Scientist: The target is Minor tail protein, possibly a single domain of it, with this sequence: MSELAASLERIVTALEAAGVSATTDARNLNPPCAWVTVADVTTPTLCGGYQVRAAVCLIAGDFGSGQSLGALGELLDKAAEVVTFDEPVKPMTVTPPGVGVALPALVITTTT

The starting design is a minibinder of 68 residues: SPVEVSIRFRVFPVPGTVELVEKALAFAEEFLRDPSETSRTVEVDGHRYRLEPRQEGDRLTINIYRVN

All structures and binding effects here are computed predictions, not measurements.

The first trial is E22F, in the binder's first helix. How does it do?

Colleague: It ties with the starting design in silico. Neither Glu22 nor Phe22 gives a reliably placed binder, so there are no contacts to compare. The starting design remains the baseline.

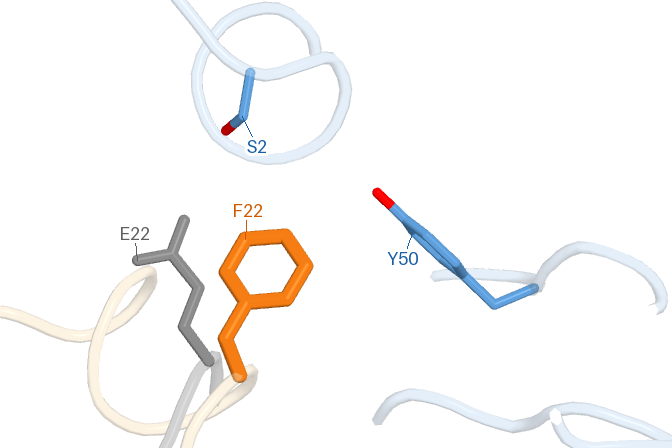
E22F near target Ser2 and Tyr50, with the old side chain gray, the new one orange and target residues blue. Throughout, dashed lines are the polar contacts of just the one model drawn; the discussion ignores those that don't recur across predictions.

Scientist: What about T17S in that helix, with H47R in the third strand?

Colleague: The pair outperforms the baseline in silico by a wide margin and replaces it. The previously unplaced binder now has a definite position, with its Ser17 resting against target Val38 and hydrogen bonding to that residue's backbone. Binder Arg47 makes no lasting contact. Serine may fit its hydroxyl against the target strand more easily than branched threonine, but neither substitution is tested alone.

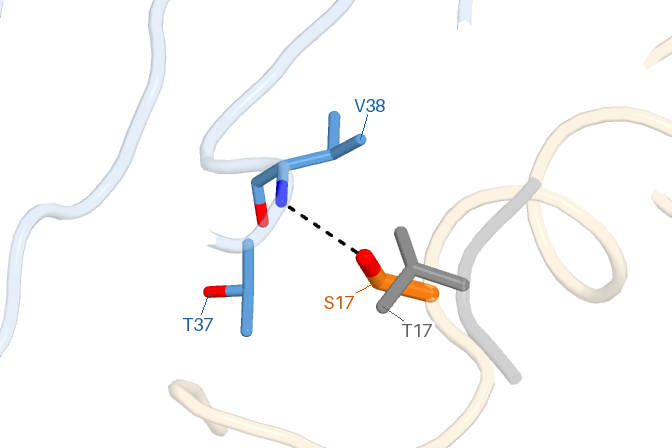
T17S beside target Thr37 and Val38.

Scientist: Next come I7M in the first strand and F12I in the loop after it.

Colleague: Together they underperform badly in silico. In the baseline, binder Ile7 pairs backbone to backbone with target Val41, and binder Phe12 lies against target Ala55 and Val107. The variant cannot be placed reliably. Methionine favors strands less than isoleucine, which could weaken the pairing, though either change may be responsible.

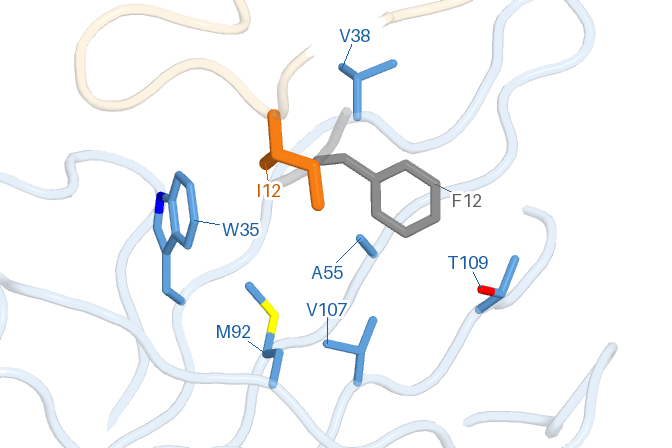
F12I among target Ala55, Met92 and Val107.

Scientist: And S6T, in the first strand?

Colleague: It outperforms the baseline in silico and is carried forward. Binder Ser6 hydrogen bonds to target Thr42, and Thr6 does the same, so the contacts alone don't explain the gain. Threonine's branched side chain may steady the strand while preserving the hydroxyl.

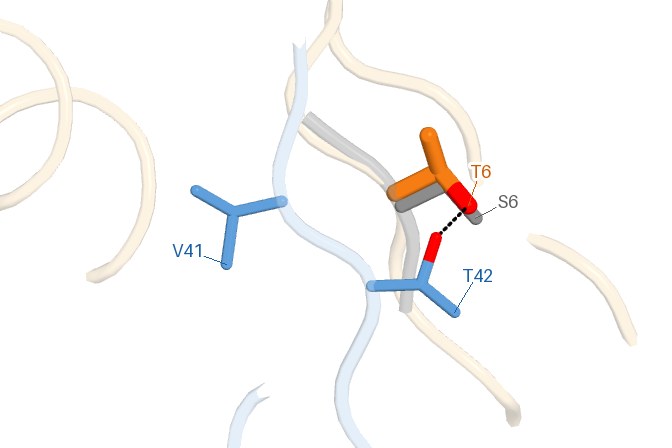
S6T beside target Val41 and Thr42.

Scientist: What happens with E29R, in the first helix?

Colleague: That one underperforms in silico. Binder Glu29 only grazes target Leu46, whereas Arg29 lies against it, and binder Pro2 gains contact with target Thr45. The added contact brings no predicted benefit, and the reason isn't evident.

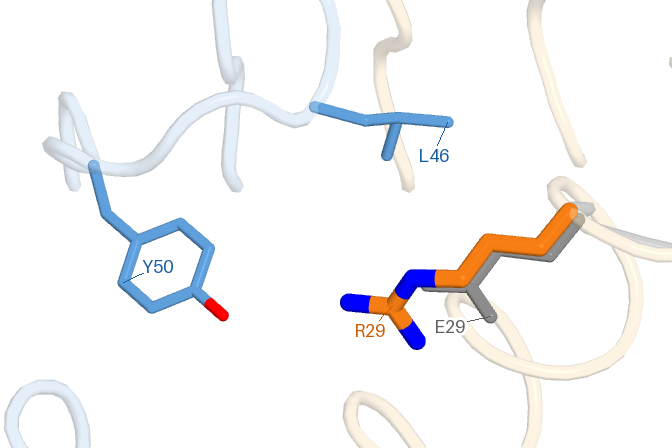
E29R near target Leu46 and Tyr50.

Scientist: Suppose we combine V3T, V5Y and F12M.

Colleague: The combination heavily underperforms in silico, and its position on the target becomes uncertain. In the baseline, binder Val3 brushes target Thr43, Pro44 and Thr45, binder Val5 pairs with the backbone of target Thr43, and binder Phe12 covers target Ala39, Ala55 and Val107. A bulky tyrosine might disturb the paired strand, but the three effects can't be separated.

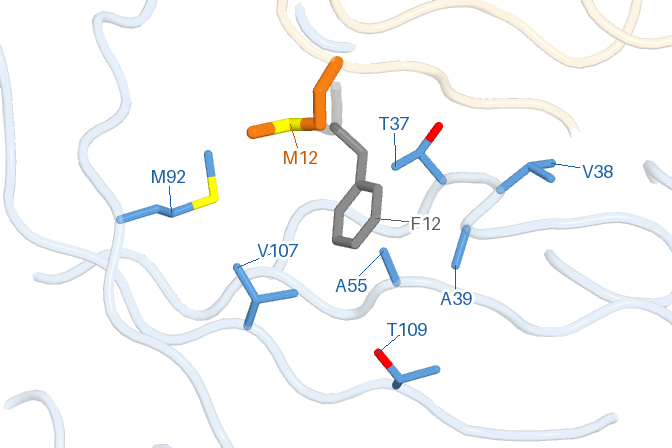
F12M among target Ala39, Ala55 and Val107.

Scientist: How about V14Y, in the loop before the first helix?

Colleague: It underperforms by a large margin in silico. Binder Val14 has only glancing contact with target Trp35 and Thr37, yet with Tyr14 no dependable binding arrangement emerges. The loop probably lacks room for a large ring here.

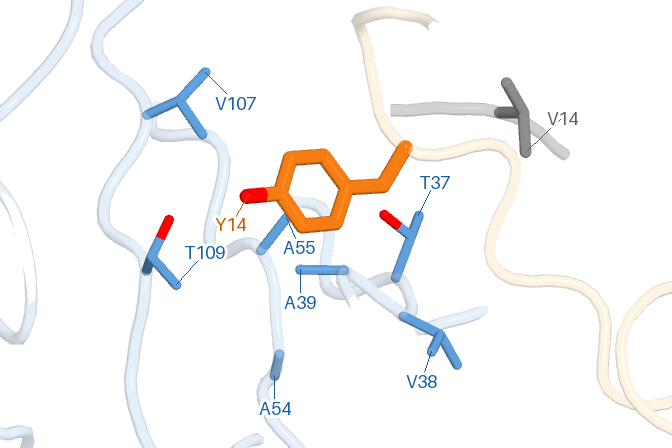
V14Y, with the variant laid onto the earlier design's pose, near target Thr37, Val38 and Ala39.

Scientist: What do F12P and V21I do together?

Colleague: In silico, they underperform severely. Binder Pro12 gives up phenylalanine's contacts with target Ala39, Ala55 and Val107, and just skims target Met92. In the helix, binder Val21 meets target Leu4, Val38 and Val41, but Ile21 misses Val38. Binder Phe9 also loses its side-chain contact with target Ala39, and binder Ser17 loses its hold on target Val38, hydrogen bond included. The larger isoleucine may push the helix away, though this trial doesn't isolate it.

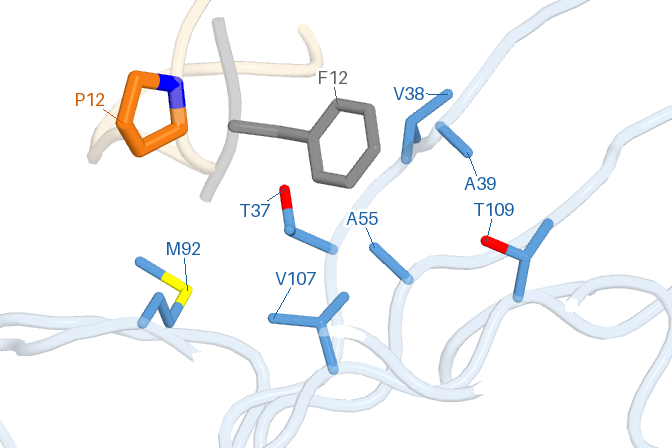
F12P near target Ala39, Ala55, Met92 and Val107.

Scientist: Then R8K, P15R and S17L?

Colleague: This set underperforms in silico. Binder Leu17 still touches target Val38 but has no hydroxyl for serine's hydrogen bond. Binder Arg15 trades proline's contact with target Trp35 for a place near the like-charged target Arg27. Binder Arg8 only brushes target Ala39 and Asp40, while Lys8 rests on Asp40 and forms a salt bridge with target Glu87, but also approaches positive target Arg53. Binder Phe12 shifts toward target Trp35 too. Repulsion and the lost hydrogen bond plausibly outweigh the salt bridge.

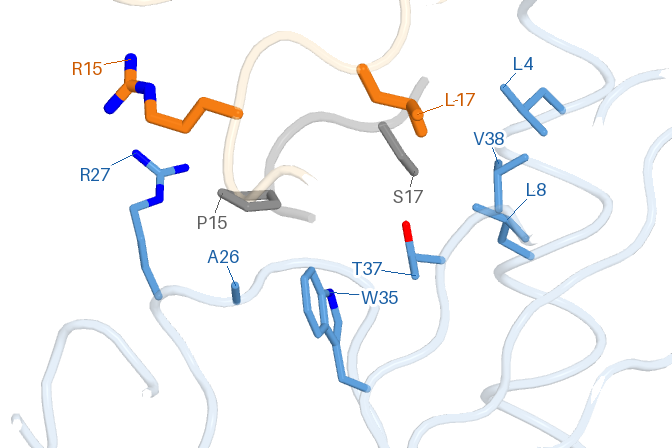
S17L and P15R near target Arg27, Trp35 and Val38.

Scientist: What is the result for P13F, in the loop?

Colleague: It falls far short, underperforming the baseline in silico. Binder Pro13 nestles among target Trp35, Thr37, Cys57 and Met92. Phe13 keeps Trp35 but otherwise reaches a different patch, including target Ala26, Leu29, Ile59 and Val94. Meanwhile binder Phe9 and Phe12 slip off target Ala39, and binder Arg8 nears the like-charged target Arg53. The ring seems to find its new hydrophobic partners by pulling its neighbors out of place.

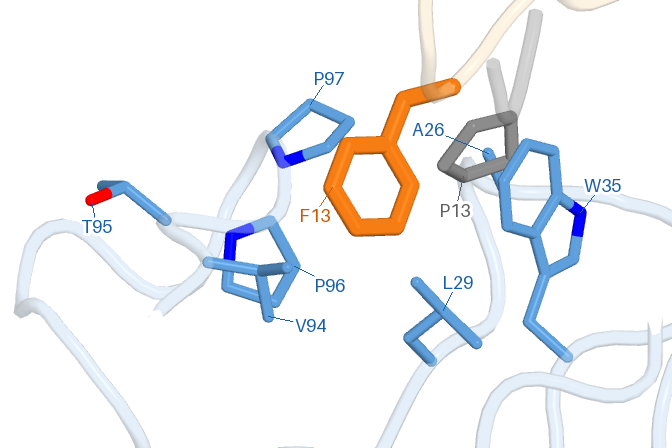
P13F, with the old binder laid onto the new pose, near target Ala26, Leu29, Trp35 and Val94.

Scientist: Now take V21A, E29R and D45E.

Colleague: These outperform the baseline in silico, and all three are kept. Binder Ala21 only lightly meets target Leu4, Val38 and Val41, where valine sits firmly. Around it, binder Ile7 gains contact with target Val41, binder Ser17 with target Thr37, and binder Val18 with target Leu8. Unlike glutamate, binder Arg29 lies along target Leu46 and hydrogen bonds to its backbone and to target Tyr50. Binder position 45, in a loop, stays clear of the target either way.

Scientist: Why would E29R behave differently here?

Colleague: Perhaps the smaller alanine lets the helix settle closer, allowing hydrogen bonds that the arginine lacks when introduced alone. That is an inference, since V21A and D45E arrive together.

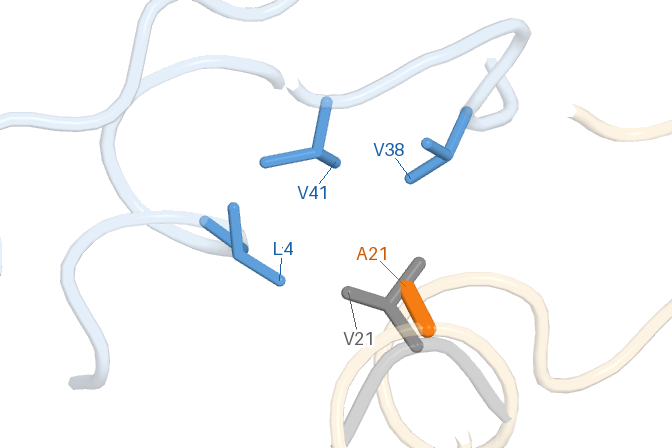
V21A facing target Leu4, Val38 and Val41.

Scientist: What does F12P do alone on this baseline?

Colleague: It comes out about level in silico, so Phe12 stays. Binder Pro12 again surrenders the contacts with target Ala39, Ala55 and Val107 for a faint one with target Met92, and binder Val18 loses target Leu4. The ring is evidently dispensable here. That casts suspicion on V21I in the earlier pairing, although the baseline has since changed.

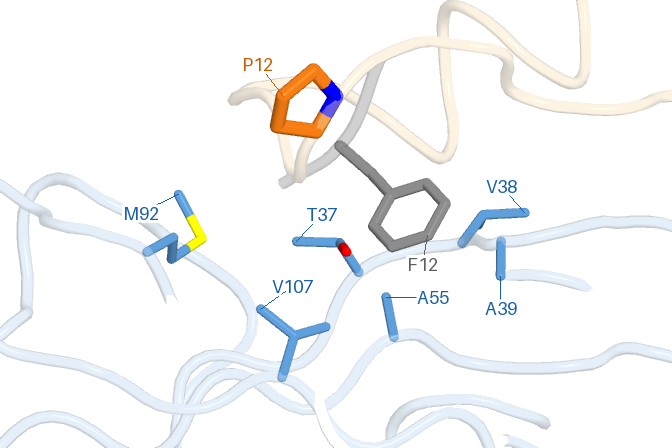
F12P near target Ala39, Ala55, Met92 and Val107.

Scientist: How does F9I in the first strand fare with E37L in a loop?

Colleague: The variant underperforms in silico. Binder Phe9 lies over target Val38 and Ala39 and pairs with Ala39's backbone. Ile9 pairs with target Val41 instead, and binder Ile7 takes over target Thr43 from binder Val5, so the strand has slid two residues. This brings binder Arg8 near positive target Arg53. Binder position 37 stays off the target before and after, and it is unclear which substitution causes the slide.

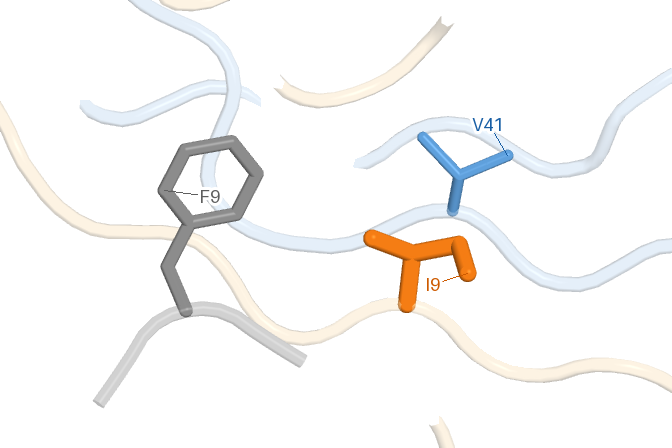
F9I, with the old binder laid onto the new pose, beside target Val41.

Scientist: And F9M with V14S?

Colleague: They also underperform in silico. Binder Met9 preserves phenylalanine's contacts with target Val38 and Ala39, including the backbone bond, and binder Ser14 grazes target Trp35 and Thr37 just as valine does. The contacts offer no explanation, though greater flexibility in the strand or loop is possible.

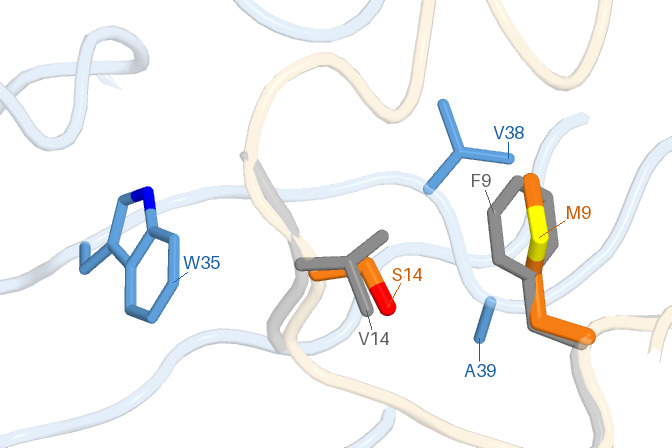
F9M and V14S near target Trp35, Val38 and Ala39.

Scientist: What comes of P13E with S17A?

Colleague: In silico, the pair underperforms by a long way. Binder Glu13 touches target Trp35 and Val94 but loses proline's contacts with target Thr37, Cys57 and Met92. Binder Ala17 still meets target Val38, without serine's hydrogen bond or its contact with target Thr37. Binder Phe9 and Phe12 again leave target Ala39. A charge on a largely nonpolar patch and a missing hydroxyl could each contribute.

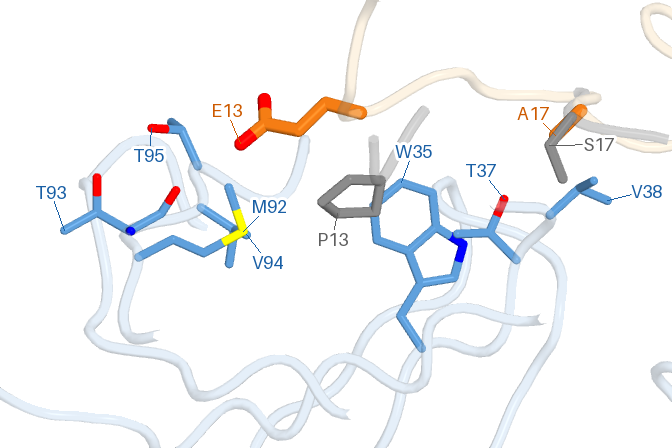
P13E and S17A near target Trp35, Thr37, Val38 and Val94.

Scientist: What about S36T, in the loop after the first helix?

Colleague: It roughly matches the baseline in silico and isn't adopted. Neither Ser36 nor Thr36 of the binder engages the target, so an extra methyl group probably has little to affect.

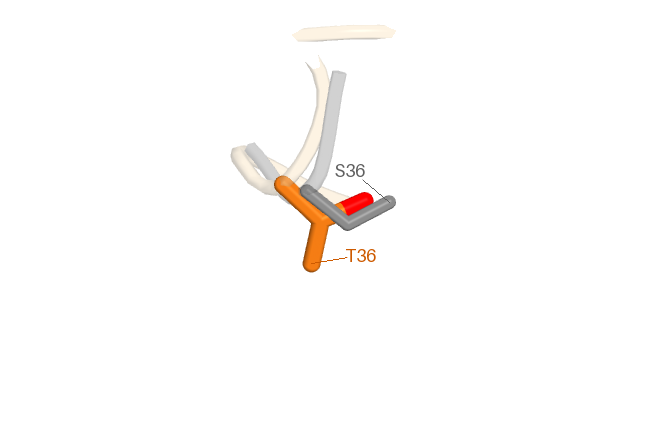
S36T, with no target residue close enough to be drawn.

Scientist: Consider F9R, R29L and L32F together.

Colleague: They underperform drastically in silico, leaving no trustworthy placement. Arg9 puts a charge where binder Phe9 covers the nonpolar target Val38 and Ala39. Leu29 cannot make binder Arg29's side-chain hydrogen bonds to target Leu46 and Tyr50. Phe32 adds bulk where binder Leu32 only skirts target Leu46. Any of these might be costly.

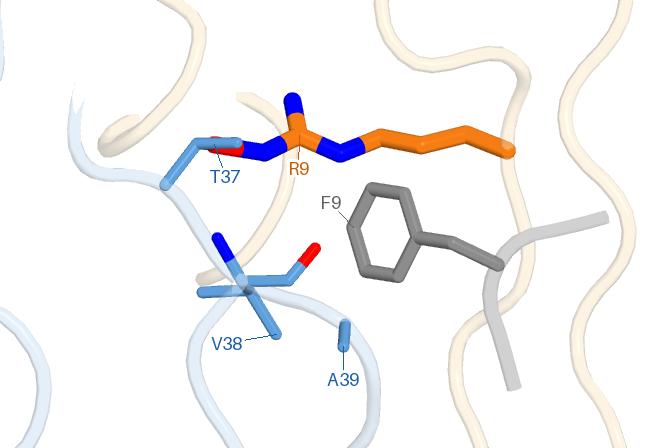
F9R near target Thr37, Val38 and Ala39.

Scientist: And F9I paired with F31Y, in the first helix?

Colleague: The result is essentially a tie in silico, and the baseline stands. Binder Ile9 keeps target Val38 and the backbone bond to target Ala39, losing only the side-chain contact with Ala39. Binder Phe12 picks up target Thr109, and binder position 31 stays off the target with either ring. Isoleucine at position 9 therefore need not make the strand slide.

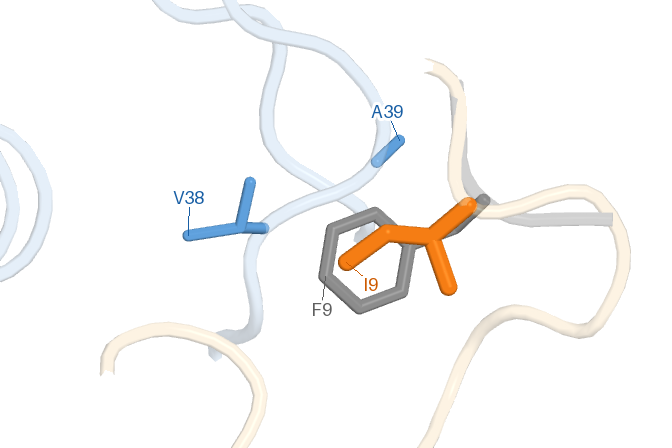
F9I beside target Val38 and Ala39.

Scientist: What happens with A21V and L25M, both in the first helix?

Colleague: That design greatly underperforms in silico. Binder Val21 presses on target Leu4, Val38 and Val41, which alanine only brushes. Binder Met25 keeps leucine's contact with target Tyr50 and adds target Val41 and Thr43. However, binder Ile7 loses its side-chain contact with target Val41, binder Phe12 loses target Ala39, and binder Ser17 loses target Thr37. The Ile7 and Ser17 contacts first appeared alongside Ala21, suggesting that bulk here props the helix away, though methionine may share the blame.

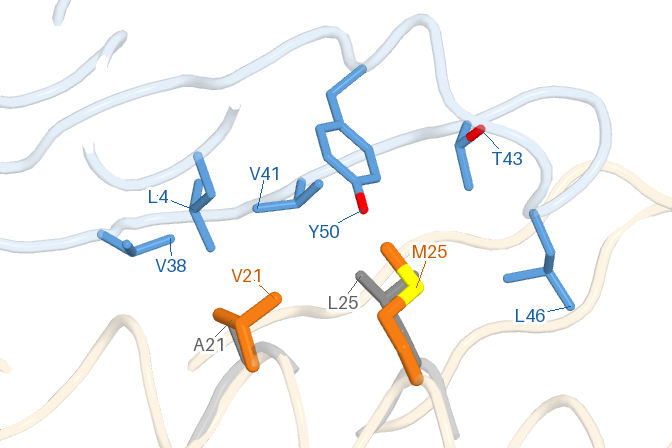
L25M and A21V near target Leu4, Val38, Val41 and Tyr50.

Scientist: Which design is best overall?

Colleague: The one carrying S6T, T17S, V21A, E29R, D45E and H47R. It far outperforms the starting design in silico, with a confidently predicted interface. Its sequence is: SPVEVTIRFRVFPVPGSVELAEKALAFAREFLRDPSETSRTVEVEGRRYRLEPRQEGDRLTINIYRVN

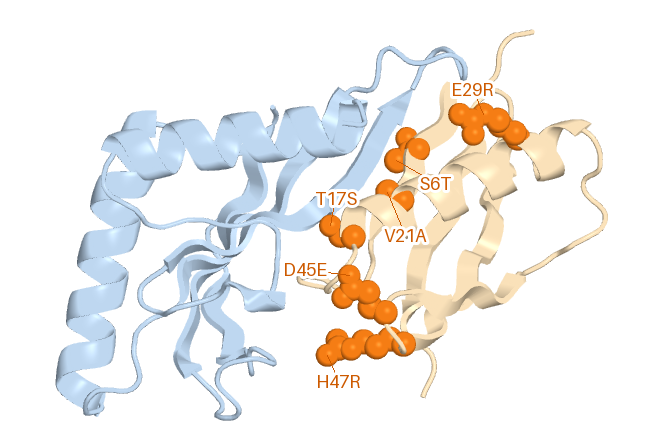
The final complex, with the target pale blue, the binder pale orange and side chains that differ from the start as orange spheres.

Scientist: So what does this target want from a binder?

Colleague: The predictions favor a strand that pairs with the target's own, joining binder Val5, Ile7 and Phe9 to the backbones of target Thr43, Val41 and Ala39. Along it, binder position 6 does better with threonine than serine against target Thr42. Position 9 suits phenylalanine and can tolerate isoleucine.

In the binder's loop, they favor compact Pro13 against target Trp35, Thr37, Cys57 and Met92, with Pro15 also on Trp35 and a modest side chain such as valine between them. Binder Phe12 covers target Ala39, Ala55 and Val107, but proline does about as well.

In the binder's helix, the favored design has Ser17 hydrogen bonding to the backbone of target Val38, and a small Ala21. Binder Val18 meets target Leu4, Ala5 and Leu8, binder Glu22 hydrogen bonds to target Ser2, and binder Leu25 rests on target Tyr50. Binder Arg29 bonds to target Leu46 and Tyr50, though it brings no predicted benefit when introduced alone.

The predictions argue against large rings at binder positions 13 and 14. Less certainly, because those substitutions come in groups, they disfavor bulk at position 21, losing the hydroxyl at 17, charges at 9 or 13, and positive side chains near target Arg27 or Arg53. Above all, they favor side chains that leave the strand, loop and helix seated together over those that add contacts by displacing their neighbors.